# Mutating a minibinder against lysozyme

The target was lysozyme.

Target sequence: MMRISEKGITLIKEFEGCSLTAYPDPGTGGDPWTIGYGWTHSVDGKPVKPGMMIDEATAERLLNTGLVGYENDVSRLVKVKLTQGQFDALVSFAYNLGARTLSSSTLLRKLNAGDYAGAADEFLRWNKAGGKVLNGLTRRREAERALFLS

Starting binder: MITKEELKKFMEKHAPPNLAEEFKEEALEIVKNKDKFTKEDLEELLDEISGLGDIKFVMKFIELLSKVD

Modelled complex:
């Protein structure tokens, strides 16, 4: 089973913020409280609460734990051979947009048909929110495409 | 329009941590020099930051925009 490389983790970290103290959920502005790179489950048997603190090593461990589901989803959905960079980019895509989004995407369809170049270009199409193309999303998708092609 | 204070509270609740801290400290040029933000100001800001953090943040920002005159 493929695992995300340090290059893929670095890309995810570049776009995700990290906090060593608990912070509110981006969607609700409150619960579930979050720590590290978006972790909301128990930390060493304790629920995440306001005031909880962790170190960098713990934040890294939680990120790696949280990525396992996405790694498994990419491995299940992709029916063709992947380079490490291709795998990393797909995990990053699923992490940001969801495995369900990947599952139904033209990106995945082209990839599973052996059209790697077409799949790479499909990353660039996932740059909209609220019906509008956003430059920040474009930059994130460009970074993922570059990793996919590396 | 929304006030600087309203934008900072929004960012404290919804933004990725590094970005929220930049707003709290008023480290960004757009925050330093303005007390109020038009819908157009917020659209420009969203366009720049939309790749950061959870997609839920972007969707919440869009919800904020829908409430601004």
């Amino acid at each position: 089973m493929m695992r995300i490389s340090e290059k893929g983790i670095t890309l995810i970290k570049e776009f995700e913020g990290c906090s060593l103290t608990a912070y509110p959920d981006p969607g609700t502005g409150g619960d579930p409280w979050t720590i590290g790179y978006g972790w909301t489950h128990s930390v060493d048997g304790k629920p995440v609460k306001p005031g909880m603190m962790i170190d960098e090593a713990t934040a890294e461990r939680l990120l790696n734990t949280g990525l396992v589901g996405y790694e498994n989803d990419v491995s299940r959905l992709v029916k063709v051979k992947l380079t490490q960079g291709q795998f990393d980019a797909l995990v990053s895509f699923a992490y940001n947009l969801g495995a369900r989004t990947l599952s139904s995407s033209t990106l995945l369809r082209k990839l599973n048909a052996g059209d790697y170049a077409g799949a790479a270009d499909e990353f660039l199409r996932w740059n909209k929110a609220g019906g509008k193309v956003l430059n920040g999303l474009t930059r994130r998708r460009e970074a993922e495409r570059a990793l996919f092609l590396s | 329009m929304i006030t600087k204070e309203e934008l900072k509270k929004f960012m404290e609740k919804h933004a990725p941590p590094n970005l929220a801290e930049e707003f709290k400290e008023e480290a960004l040029e757009i925050v330093k020099n303005k007390d109020k933000f038009t819908k157009e100001d917020l659209e420009e800001l969203l366009d720049e930051i939309s790749g950061l953090g959870d997609i839920k943040f972007v969707m919440k920002f869009i919800e904020l925009l829908s409430k601004v005159d």

Every structure here, and every gain, loss or neutral effect, is a computational estimate rather than a measurement.

## Round 1: D47->H/S50->E

Both mutations fell in the binder's third helix. D47 hydrogen-bonded to the target's N135 and G136, while S50 nestled against its L134 and L137 and bonded to the backbone of G136 and L137.

The D47->H/S50->E substitution was predicted to reduce affinity sharply, and was dropped. No reliable binding pose emerged. Larger side chains may have crowded this close approach to the target's backbone, though neither could be blamed alone.

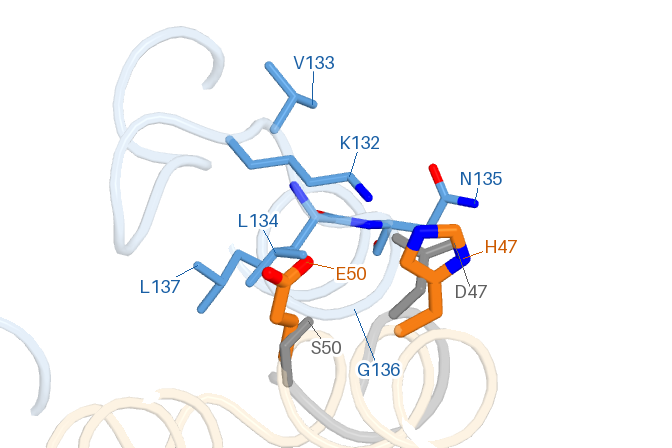
D47->H/S50->E laid onto the earlier design's pose near the target's K132 to L137, with old side chains gray, new ones orange and target residues blue. Here and below, any dashes link polar atoms that lie close in one sampled model; the text goes by what most predictions agree on, which may be fewer bonds.

## Round 2: S50->A

This mutation removed the hydroxyl from the binder's S50, which lay against the target's L134 and L137 and hydrogen-bonded to the G136 and L137 backbone.

With S50->A, affinity was expected to decrease, so serine stayed. Alanine retained only the L134 contact. New contacts from the binder's P16 and N18 apparently could not make up for the missing hydrogen bonds, and its D54 now sat near the target's like-charged D25.

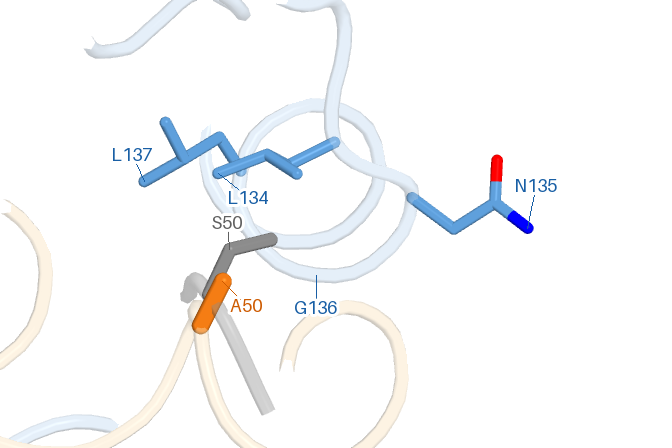
S50->A beside the target's L134, N135, G136 and L137.

## Round 3: D54->Y/V58->T

The binder's D54, in the loop between helices 3 and 4, rested on the target's P26. V58, in helix 4, grazed the target's A129 and L134.

The model said D54->Y/V58->T weakened the interface, and the pair was discarded. The pose was too uncertain to read contacts from. Tyrosine's bulk or threonine's polarity could have been responsible.

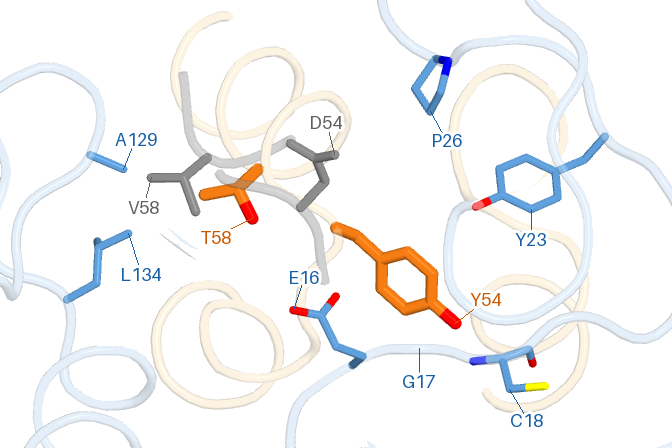
D54->Y/V58->T with target residues including Y23, P26, A129 and L134.

## Round 4: P17->D

P17, in the loop after the binder's first helix, sat against the target's S19 and Y23.

I'd call P17->D a predicted loser for binding, and it was not kept. Aspartate only skimmed the target's S19, T21 and Y23, although the binder gained a few contacts elsewhere. A small charged group was probably a poorer partner for the tyrosine ring than proline's nonpolar surface.

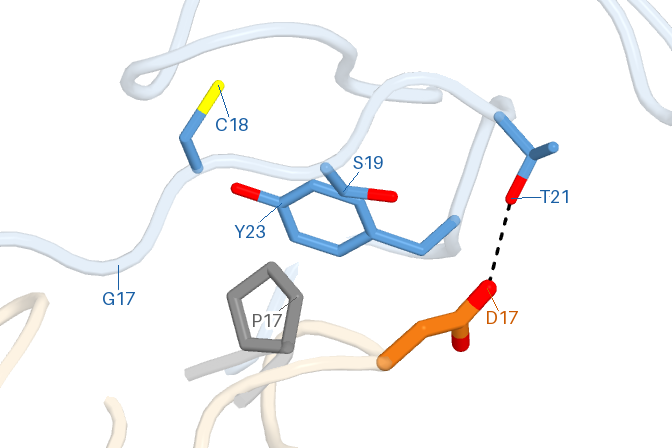
P17->D near the target's S19, T21 and Y23.

## Round 5: G53->L

The binder's G53, in the loop after helix 3, made hydrogen bonds through its backbone to the target's R140 and to the backbone of F15.

When G53->L was applied, modelled binding weakened greatly, so glycine remained. The model found no convincing pose. Glycine allows close approaches and backbone angles that other residues resist, and this loop may have depended on either.

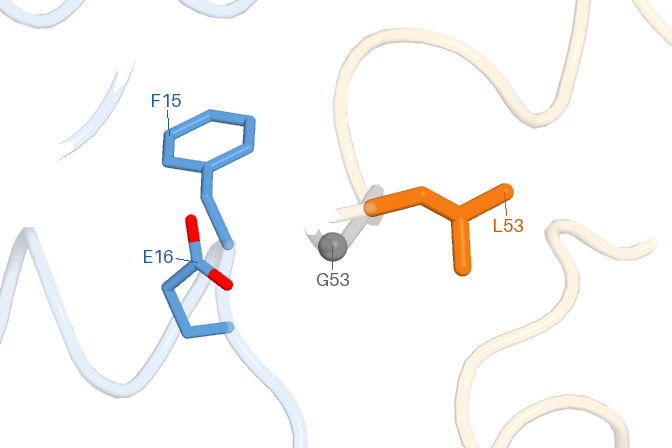
G53->L next to the target's F15 and E16.

## Round 6: E48->D

E48, in the binder's third helix, engaged the target's R139 with both a salt bridge and a hydrogen bond from its own backbone.

With E48->D, the binder was predicted to bind much as before, and the mutation was not adopted. The shorter aspartate lost the salt bridge but kept the backbone bond, suggesting that the charge pair added little.

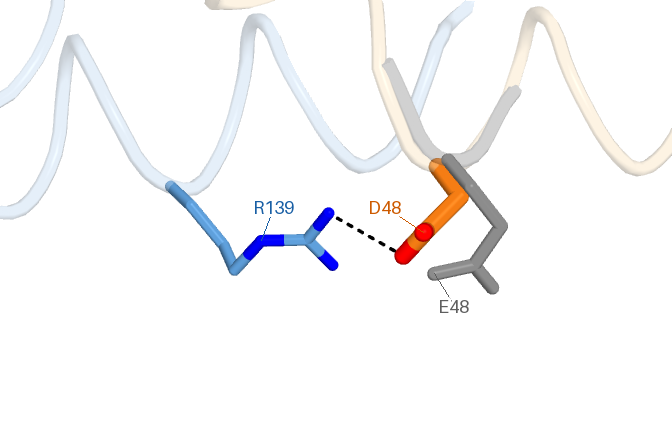
E48->D and the target's R139.

## Round 7: M59->Y

M59, in the binder's fourth helix, made only glancing contact with the target's A129.

The M59->Y substitution enhanced predicted affinity, and this variant became the best design so far. Tyrosine settled more fully against A129. Its broad, rigid ring probably covered that small nonpolar patch better than the flexible methionine had.

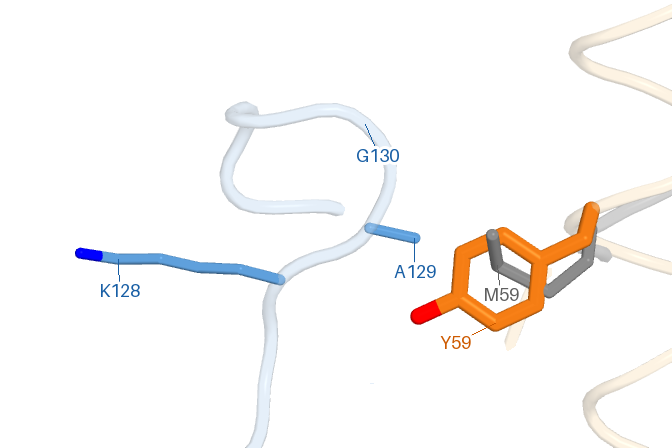
M59->Y by the target's K128, A129 and G130.

## Round 8: S50->A

This mutation was tried again, now alongside Y59. The binder's S50 still touched the target's L134 and L137 and hydrogen-bonded to the G136 and L137 backbone.

Affinity was expected to fall with S50->A, and serine was retained. This time alanine kept contact with both leucines and lost only the hydrogen bonds, which pointed more clearly to the hydroxyl as the useful feature.

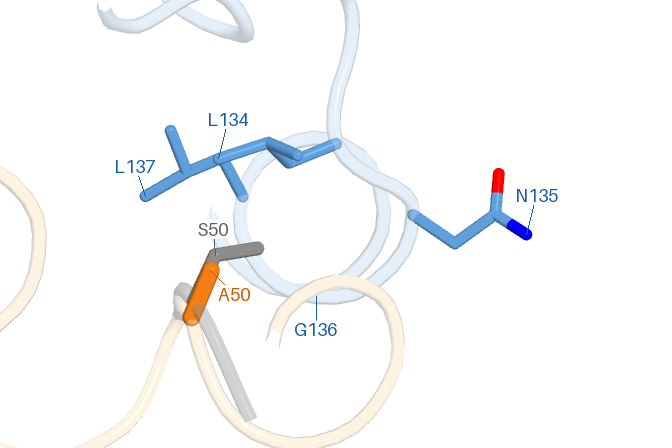
S50->A in the Y59 design, with the target's L134 to L137.

## Round 9: D47->E/L52->M

The binder's D47 hydrogen-bonded to the target's N135 and G136, and its L52, in the loop after helix 3, leaned on the target's F15.

According to the model, D47->E/L52->M weakened the interface severely, and both were dropped. Glutamate reached the target's L134 and kept bonds to the backbone, but lost the one to N135's side chain. Methionine hardly met F15, and the binder's S50 lost its packing against the target's L137. Looser nonpolar contact was a plausible cause, but the two mutations were not tested separately.

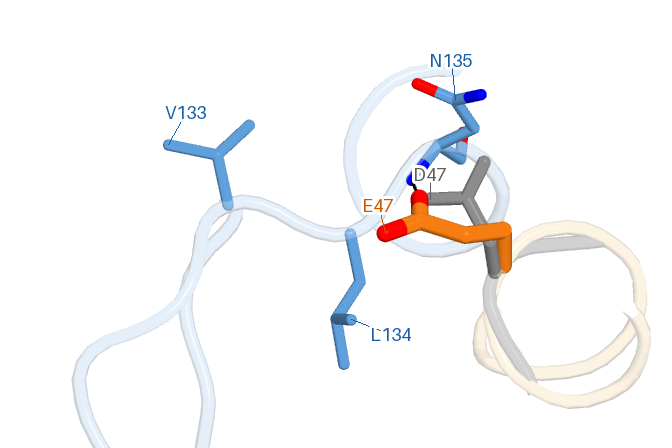
D47->E beside the target's V133, L134 and N135.

## Round 10: H14->Y

H14, in the binder's first helix, touched the target's P26 and hydrogen-bonded to its backbone.

I'd call H14->Y neutral for predicted binding, and histidine stayed. Tyrosine lay against the target's T28 and G29 instead, while the binder's K56 picked up the target's G27. The new packing seemed to roughly balance what was lost at P26.

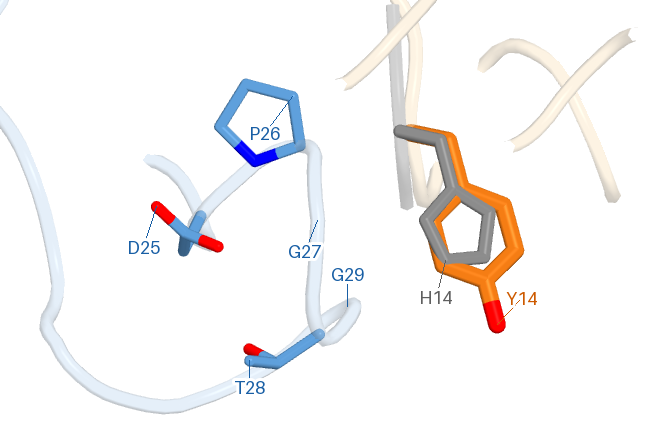
H14->Y along the target's loop from D25 to G29.

## Round 11: G53->T

Here the binder's G53, with its backbone bonds to the target's F15 and R140, was replaced by a branched polar residue.

Under G53->T, modelled binding weakened, and glycine was kept. Threonine lost both bonds and merely brushed F15. Despite gains elsewhere, three nearby binder–target pairings also disappeared: E48's salt bridge with R139, G51's bond to R140 and I55's contact with L97. Together with the leucine result, this suggested that the loop had little room for a side chain here.

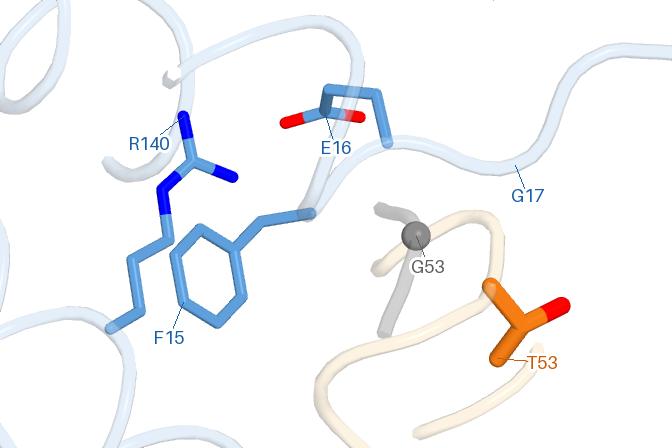
G53->T among the target's F15, E16, G17 and R140.

## Round 12: D54->P

The binder's D54, directly after that glycine, rested against the target's P26.

With D54->P, the binder was predicted to bind far more tightly, making this the best design so far, with Y59 and P54. Proline kept the P26 contact. The binder's K56 gained the target's G27, while its S50 lost packing with L137.

These small shifts hardly explained so large a gain. Proline may have stiffened the loop in a suitable shape and removed a negative charge near the target's E16 and D25. Tyrosine had also removed that charge, but it was bulkier and came with a second mutation.

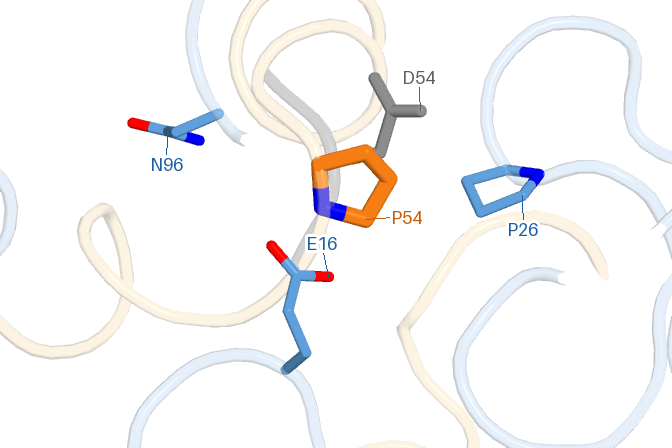
D54->P with the target's E16, P26 and N96.

## Round 13: K13->E

This mutation reversed the charge of K13, which sat in the binder's first helix against the target's G29.

The K13->E substitution was neutral for predicted affinity and was left behind. Glutamate lightly touched the target's P24, D25, P26 and G29, and the binder's H14 gained contact with P26 and T28. Charge seemed to matter little here.

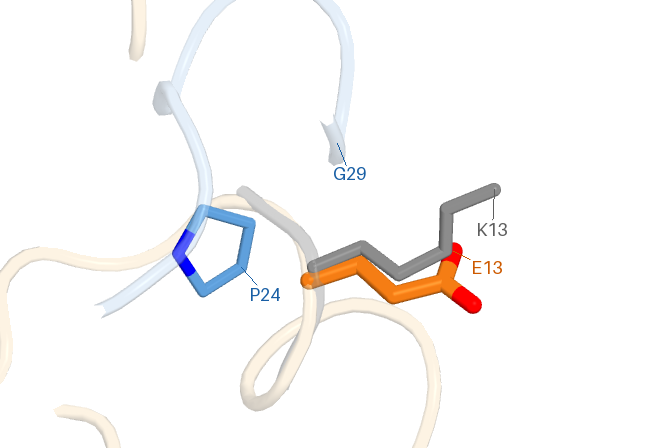
K13->E near the target's P24 and G29.

## Round 14: E43->D

E43, in the binder's third helix, formed a salt bridge with the target's K132.

Given E43->D, affinity was expected to stay put, and glutamate remained. Aspartate made the same salt bridge, probably because the long, flexible lysine could meet either acid.

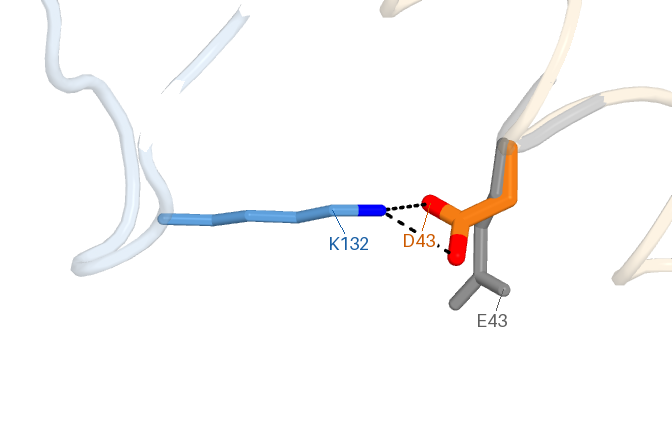
E43->D and the target's K132.

## Round 15: K60->R

K60, in the binder's fourth helix, just reached the target's P26 and G27.

The model said K60->R left the interface about as strong, so it was not carried forward. Arginine made the same faint contacts, and the binder's H14 added one with the target's T28. Exchanging positive residues at the margin apparently changed little.

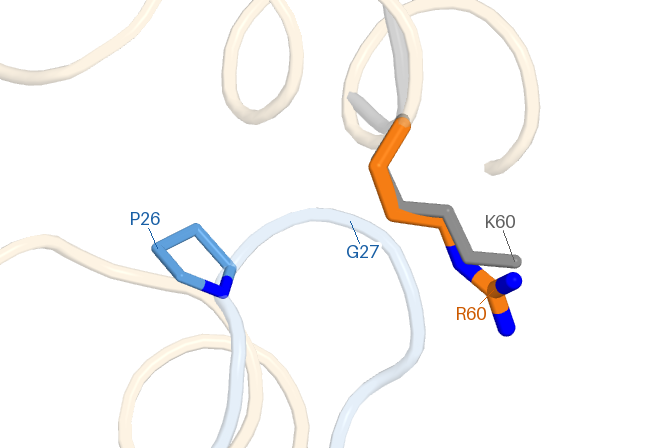
K60->R near the target's P26 and G27.

## Round 16: P17->F/N18->W

Two neighboring loop residues of the binder became aromatic. P17 had lain against the target's S19 and Y23, and N18 had grazed its G17 and C18.

I'd call P17->F/N18->W a loser for predicted binding, and neither was kept. Phenylalanine preserved proline's contacts, tryptophan met the target's E16 and G17 and bonded to the E16 backbone, and the binder's I62 reached the target's G130. The contacts did not explain the decline. Losing proline's rigidity was one possibility, consistent with round 4.

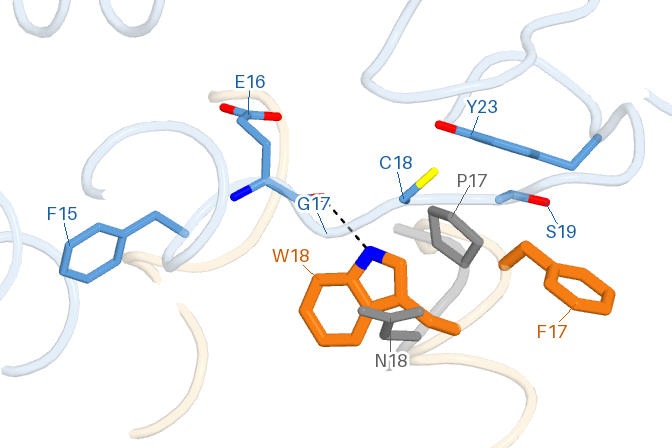
P17->F/N18->W with the target's F15 to S19 and Y23.

## Round 17: D47->S/L52->F

The binder's D47 bonded to the side chain of the target's N135 and the backbone of N135 and G136. Its L52 lay against the target's F15.

When D47->S/L52->F was applied, modelled binding strengthened, and both mutations were kept. Serine preserved the bonds to the backbone and added contact with the target's L134. It gave up the N135 side chain, while the binder's E48 gained a hydrogen bond to that residue. Phenylalanine maintained the F15 contact. A compact residue at 47, an aromatic pairing at 52, or both could have helped.

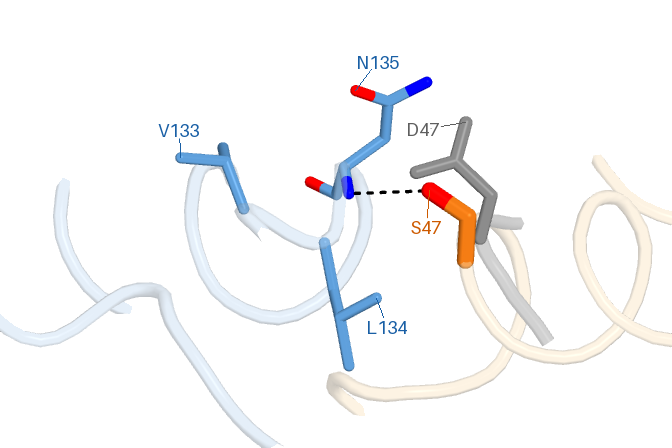
D47->S beside the target's V133, L134 and N135.

## What this target wants

The best design overall carried D47->S/L52->F/D54->P/M59->Y. It was predicted to bind far better than the starting binder, with a confidently modelled interface.

Final binder: MITKEELKKFMEKHAPPNLAEEFKEEALEIVKNKDKFTKEDLEELLSEISGFGPIKFVYKFIELLSKVD

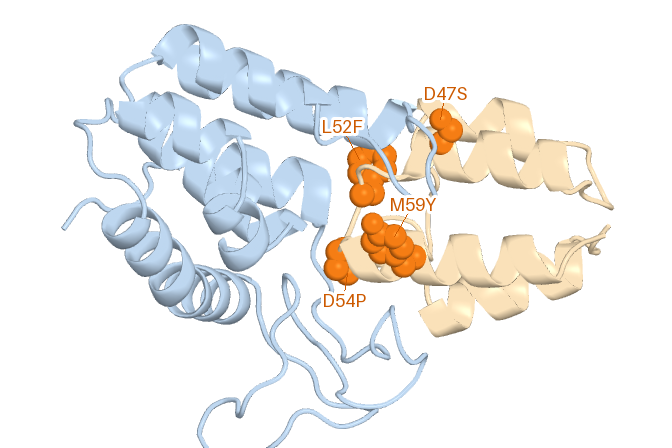
The final complex, with the target pale blue, the binder pale orange and side chains that differ from the start as orange spheres.

The predictions favored a close fit between binder positions 47 to 54 and the target. Position 50 wanted serine, to hydrogen-bond with the target's G136 and L137 backbone. Position 53 wanted glycine, whose backbone met the target's F15 and R140. Proline at 54, against the target's P26, gave the largest gain. Serine at 47, by the target's N135, and phenylalanine at 52, on its F15, were favored as a pair.

Farther out, the models preferred the binder's proline at 17, against the target's Y23, and tyrosine at 59, although that residue's contact with the target's A129 was not prominent in the final model. Binder positions 13, 14, 43, 48 and 60 tolerated the replacements tried.

The predictions argued against adding a side chain at 53, removing the hydroxyl at 50 or putting aspartate at 17. Larger residues at 47 also looked risky, though they were only tried alongside other mutations.